Substitutions in a minibinder against a RelE/StbE family toxin

The starting design was a helical minibinder of 76 residues, set against a RelE/StbE family addiction module toxin from Bacilli. All structures and binding effects described here were computed, not measured.

Target sequence: MNEYRIEVSESAQNDLREIVRYIQTDLTSPGTAEHFLDGIEKMLEQLAFMPQKFQYVRDDYLASKEYRYTRYKSYLIFYTVDDNHHFVYIHRILNSSRQWEYLI

Starting binder sequence: MSKAEKALKKGASPVEVAKAAIEDAGDILAEAKKLYSKYLKKNIKSKKEAQKRYDKFDEEVSDIRIELLELKVKLQ

Predicted complex (target, then binder):
């Protein structure tokens, strides 16, 4: 079984920076941001082996573009899979409470 | 023994050794934050100023940690 290449978009990297800054300023618990990043890292590594495991998004347009998601705590990781070239694009990492349909 | 050295000893692939080395870099950055926190507590009298300096350093280190995450997950 082939391992997929993971590509993290610039937008998703910026999402991570915003989340970390929020954790560091609002939660004030030492190590919380590092624990969050460790968890995201593990989820992305899991996508390298079984990227088709998780659901398409429920929005008709985004599902028609084959957008999928997985969850880490309150955060959704939105991605697409290119089976022909064996890579996974990570598009956004967003809090589930946001109107993410308009942000992807 | 570092994660990279352990991986080499086990005969891991060059890619897996490189990923382990990236994890080691993250561990060193976390230690730098601990050391800087100790320095600030000892040398900066104002708790408010010490916290301000720590928070700025913490933010900058976290940006680097995110770059390490991206680098690690894209290696094949």
């Amino acid at each position: 079984m082939n391992e997929y290449r993971i590509e993290v978009s610039e937008s998703a990297q910026n999402d991570l920076r915003e989340i970390v800054r929020y954790i560091q300023t609002d939660l004030t618990s030492p190590g919380t941001a590092e624990h969050f990043l460790d968890g995201i890292e593990k989820m992305l590594e899991q996508l390298a082996f079984m990227p088709q495991k998780f659901q398409y998004v429920r929005d008709d347009y985004l599902a028609s573009k084959e957008y999928r998601y997985t969850r880490y705590k309150s955060y959704l990781i939105f991605y697409t899979v290119d089976d022909n070239h064996h890579f996974v694009y990570i598009h956004r990492i967003l809090n589930s409470s946001r109107q993410w349909e308009y942000l992807i | 023994m570092s994660k990279a050295e352990k991986a080499l000893k086990k005969g891991a692939s060059p890619v897996e050794v490189a990923k382990a080395a990236i994890e080691d870099a993250g561990d060193i950055l976390a230690e730098a934050k601990k050391l800087y926190s100790k320095y600030l507590k000892k040398n900066i009298k104002s708790k408010k100023e010490a916290q301000k300096r720590y928070d700025k350093f913490d933010e900058e280190v976290s940006d680097i940690r995110i770059e390490l995450l991206e680098l690690k997950v894209k290696l094949q």

The binder lay on the target mainly through helix 3, where I66, L69 and V73 covered a nonpolar strip formed by target I6, L16, L37 and L44. On one flank, binder R65 and K72 paired with an acidic ridge of target E34, D38, E41 and E45. Binder E59 and D63 paired with target R21, while binder D58 and S62 hydrogen-bonded to target Q24. This design served as the first running best.

Under the substitutions E59D and V73I, predicted binding was far worse. The shorter D59 lost the salt bridge to target R21, and I73 kept target I6 but lost L44. Neighbouring binder residues also lost contacts, suggesting that the helix sat less snugly.

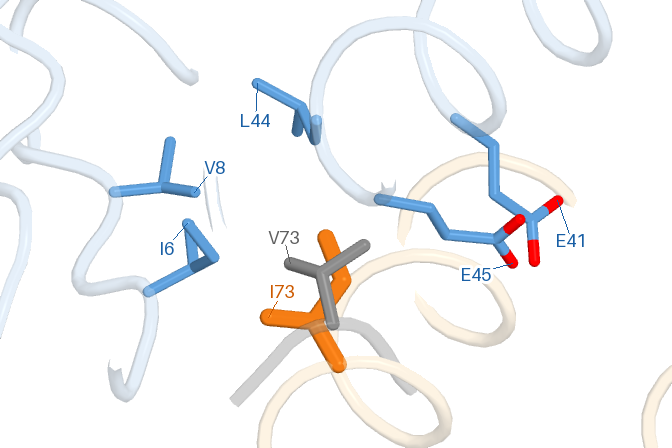
V73I near target I6 and L44, with the old side chain gray, the new one orange and target residues blue. Here and below, any dashes link polar atoms that lie close in one sampled model; a bond that most other predictions lack is treated as absent in the text.

With E70Q and V73I engineered in, the binder was predicted to be a much looser partner. Position 70 moved from target V8 to Q13, and I73 again lacked target L44. The repetition suggested that isoleucine's extra carbon fitted poorly here.

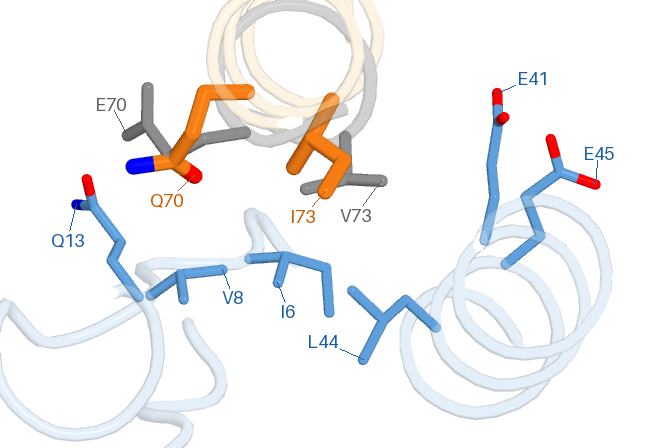
V73I and E70Q near target I6, V8, Q13 and L44.

E59Q and R65E made modelled binding far weaker. Q59 left target R21, and E65 abandoned the acidic ridge for target T28, S29 and T32. Replacing a positive side chain with a negative one beside so much negative charge probably drove the binder out of position.

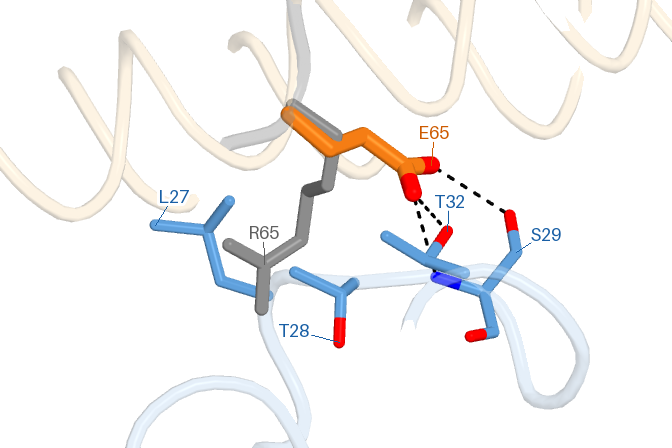
R65E near target T28, S29 and T32, with the old binder laid onto the new pose.

The candidate with R65Q and I66L was predicted to fall far short of the running best. It could not be placed reliably, so no new contacts explained the result. It had given up the charge facing the ridge and reshaped the side chain that had rested on target L16, R17 and L37.

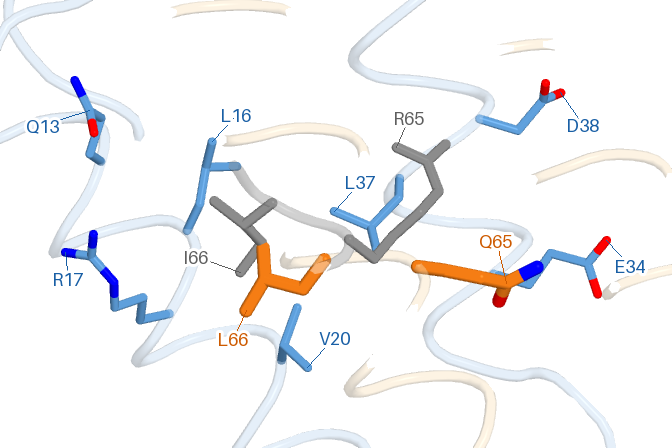
I66L and R65Q near target L16, R17, E34, L37 and D38.

Under E70W and Q76K, predicted binding was essentially unaffected. The tryptophan reached beyond target V8 to Q13, L16 and L44. K76 preserved the hydrogen bond to the backbone of target Y4 and added a salt bridge to target E3. The added contacts brought no clear benefit, and neither substitution was kept.

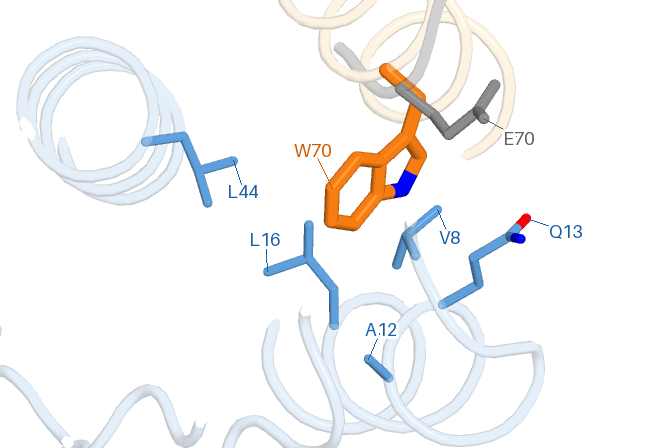
E70W near target V8, Q13, L16 and L44.

With S37A and E59Q introduced, the modelled binder was much the same partner. Binder position 37 made no lasting contact before or after, while Q59 gave up the salt bridge and only grazed target R21 and Q24. That bridge therefore seemed dispensable, which pointed to R65E as the cause of the loss when it accompanied E59Q.

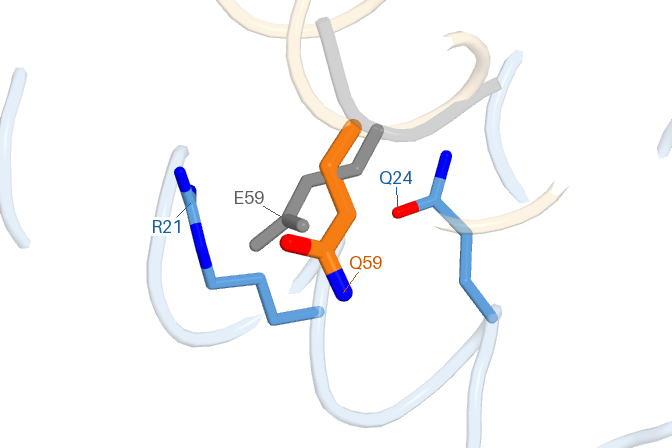
E59Q near target R21 and Q24.

S62L and R65Q made computed binding much weaker. Position 62 traded its hydrogen bond to target Q24 for packing against target V20. Q65 lost the salt bridges to the ridge, and binder K72 let go of target E45. Loss of positive charge at 65 was again a plausible cause, although the pair did not isolate it.

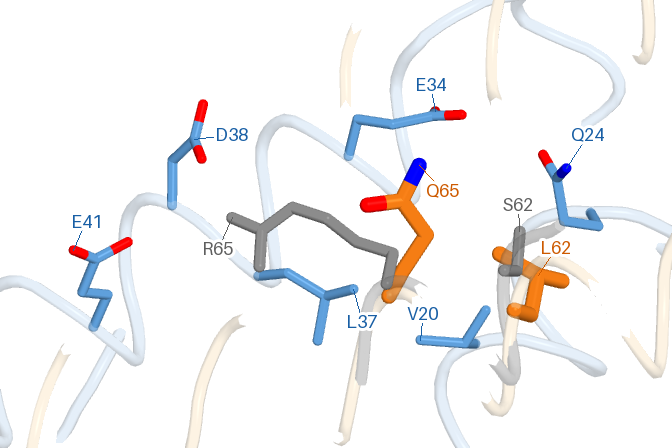
R65Q and S62L near target V20, Q24, E34, D38 and E41.

Assessed with R65K and E70R, the binder was predicted to perform like the running best, which stayed in place. K65 retained only the salt bridge to target E34, and R70 lay against target Q13 as well as V8. A positive charge at 65 apparently mattered more than arginine's full network.

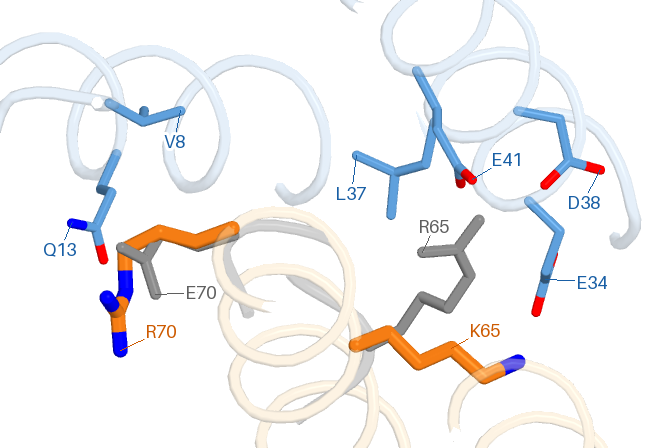
R65K and E70R near target V8, Q13, E34 and D38.

Under K19R and V73I, predicted binding was far worse. The original residues had met target E3, I6 and L44, but the new complex was too uncertain to interpret. V73I had now fared badly with three different companions, strengthening the inference that this site preferred valine.

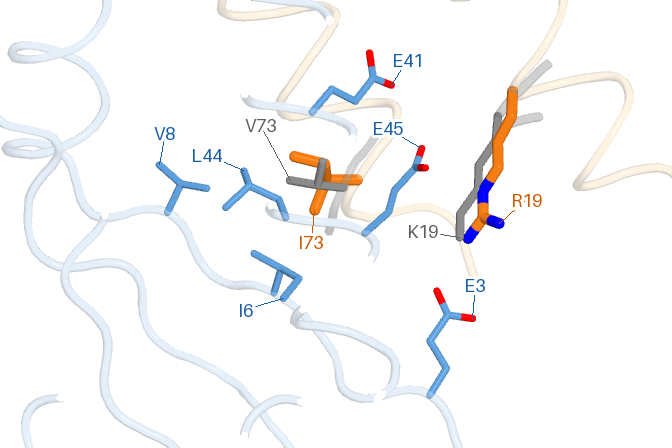
V73I and K19R near target E3, I6 and L44.

With E59K and I66L built in, the target was expected to find the binder a looser partner. Position 59 left target R21 for Q24. L66 touched the same residues as isoleucine had, but the binder shifted, parting its L69 from target L37 and its E70 from target V8. Leucine branches farther from the backbone, which may have changed how the helix was seated.

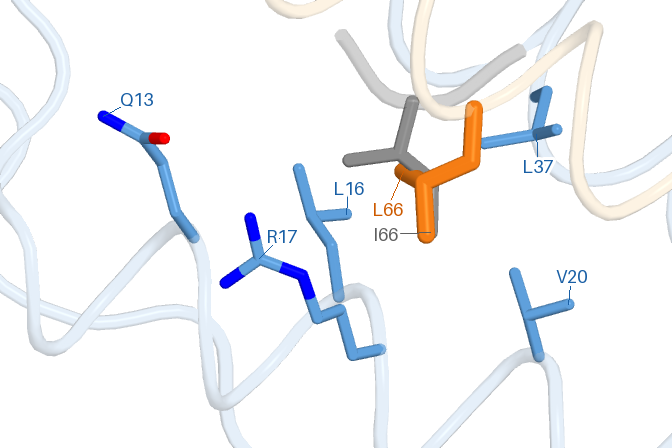
I66L near target L16, R17 and L37.

D58Q and L69F made predicted binding far weaker. Q58 lost the hydrogen bond to target Q24. F69 added target L16 to its contacts, but the binder moved, breaking the salt bridges from E59 to target R21 and from R65 to target E41. Either the bulky ring or the missing hydrogen bond could have been responsible.

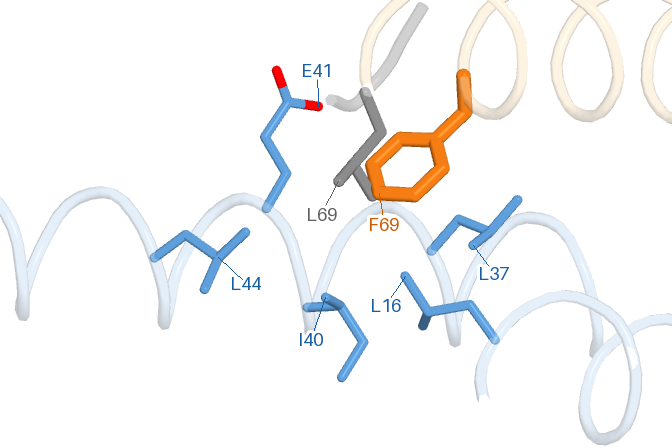
L69F near target L16, L37 and E41.

The candidate carrying D63Q and Q76R was computed to underperform the running best by a wide margin. Q63 exchanged the salt bridge to target R21 for packing against target R17. R76 lost the hydrogen bond to the backbone of target Y4 and brought positive charge close to target R5. Both changes plausibly worsened the match to these basic residues.

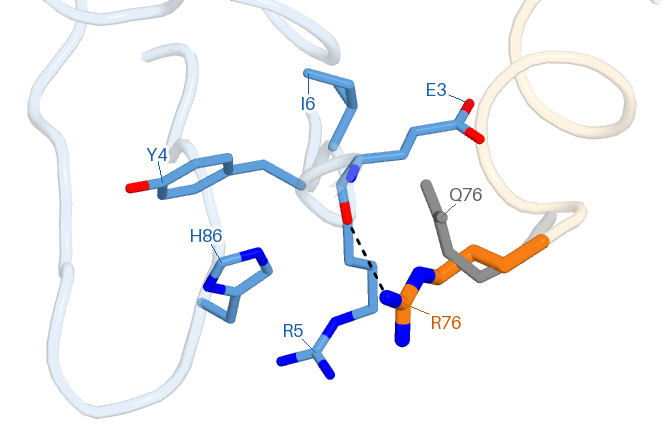
Q76R near target E3, Y4 and R5.

Under K19R and E70D, modelled binding was about the same, and the pair was set aside. R19 maintained the salt bridge to target E3, while D70 touched target Q13 in place of V8. The tolerance of K19R here further implicated V73I in their earlier pairing.

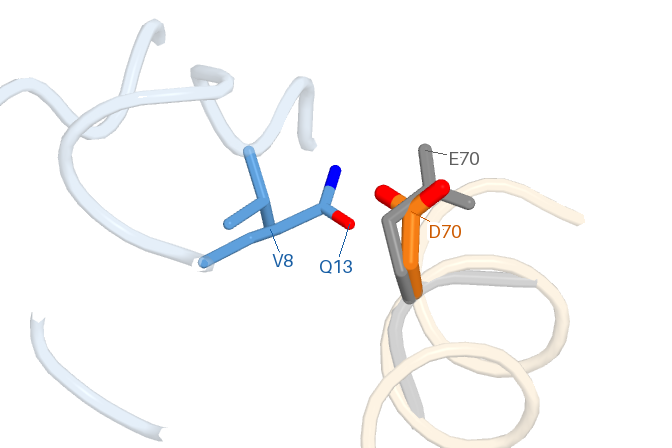
E70D near target V8 and Q13.

With G26K and E59R engineered in, the binder was predicted to be a tighter partner, and it became the running best. Glycine had offered no stable contact, whereas K26 reached from helix 2 to form salt bridges with target D38 and E41. Binder R65 meanwhile released target L37 and E41. R59 replaced attraction to target R21 with a like-charge approach, so K26 was the likelier source of the gain, though it was not tested alone.

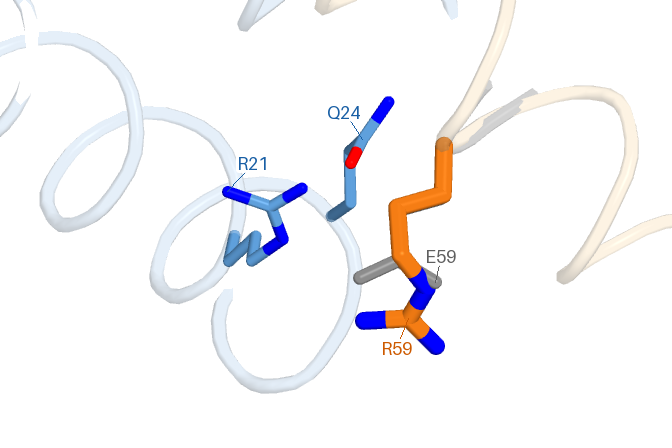
E59R near target R21 and Q24.

On this new background, K26R and I66F made predicted binding far weaker. No dependable placement emerged to show what became of the contacts with the ridge or with target L16, R17 and L37. Together with the I66L candidates, the result hinted that position 66 was selective for shape.

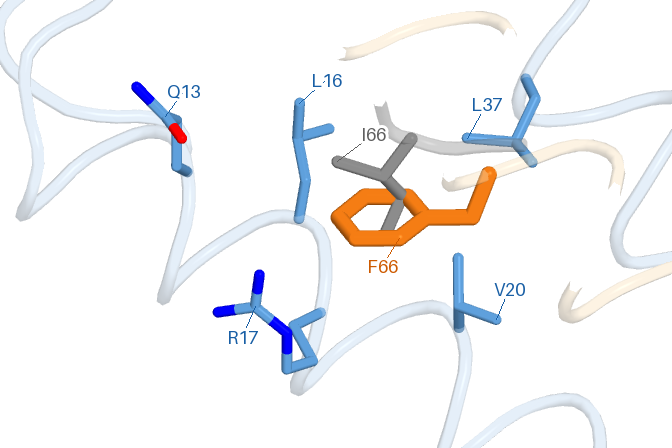
I66F near target L16, R17 and L37.

Assessed with D58Q and L75F, the binder fell far below the running best in computed binding. Q58 left target Q24 for P30, and binder K26 lost its bridge to target D38. L75 had only brushed target E3, and F75 found no steady partner. Both D58Q candidates had thus lost the hydrogen bonding to target Q24, suggesting that aspartate helped anchor this end of the helix.

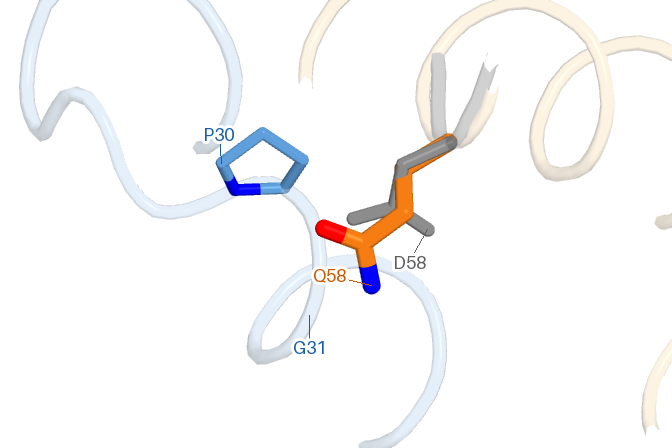
D58Q near target P30 and G31, with the old binder laid onto the new pose.

Under S62L and E70A, predicted binding was better, and both substitutions were kept. L62 exchanged the hydrogen bond to target Q24 for packing against target V20, A33 and E34. E70 had hydrogen-bonded to target Q13 in the running best, whereas A70 nestled against target V8 and Q13. Added nonpolar packing probably helped, though neither substitution could be credited alone. The earlier setback with S62L now seemed more likely due to R65Q.

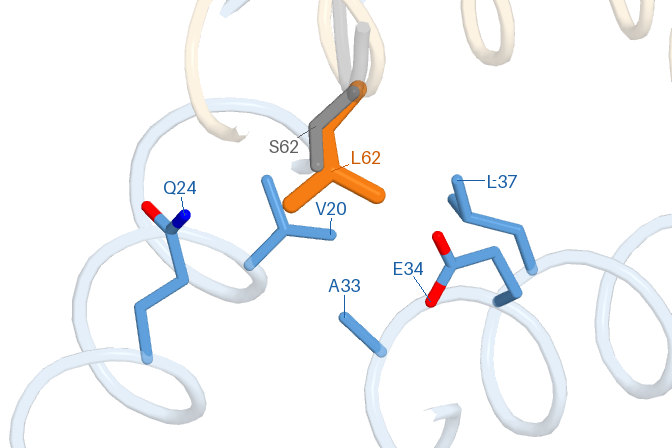
S62L near target V20, Q24, A33 and E34.

The best design overall carried G26K, E59R, S62L and E70A. It was predicted to bind far better than the starting design, and its interface was modelled with confidence.

Final binder sequence: MSKAEKALKKGASPVEVAKAAIEDAKDILAEAKKLYSKYLKKNIKSKKEAQKRYDKFDREVLDIRIELLALKVKLQ

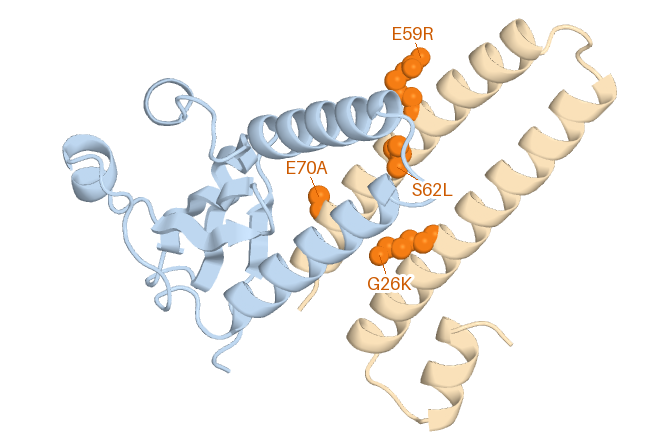
The final complex, with the target pale blue, the binder pale orange and side chains that differ from the start as orange spheres.

Against this target, the predictions favored a binder helix with I66, L69 and V73 fitted to the nonpolar strip, extended by leucine at 62 together with alanine at 70. They favored positive side chains facing the acidic ridge, namely lysine at 26 and arginine or lysine at 65, alongside the never-varied K72. They also favored keeping D58 beside target Q24 and, less certainly, D63 beside target R21. Positions 59 and 70 accepted varied chemistry. Although every substitution was judged in a pair, the predictions argued against removing the positive charge at 65, enlarging or rebranching the side chains at 66, 69 and 73, and placing arginine at 76 beside target R5.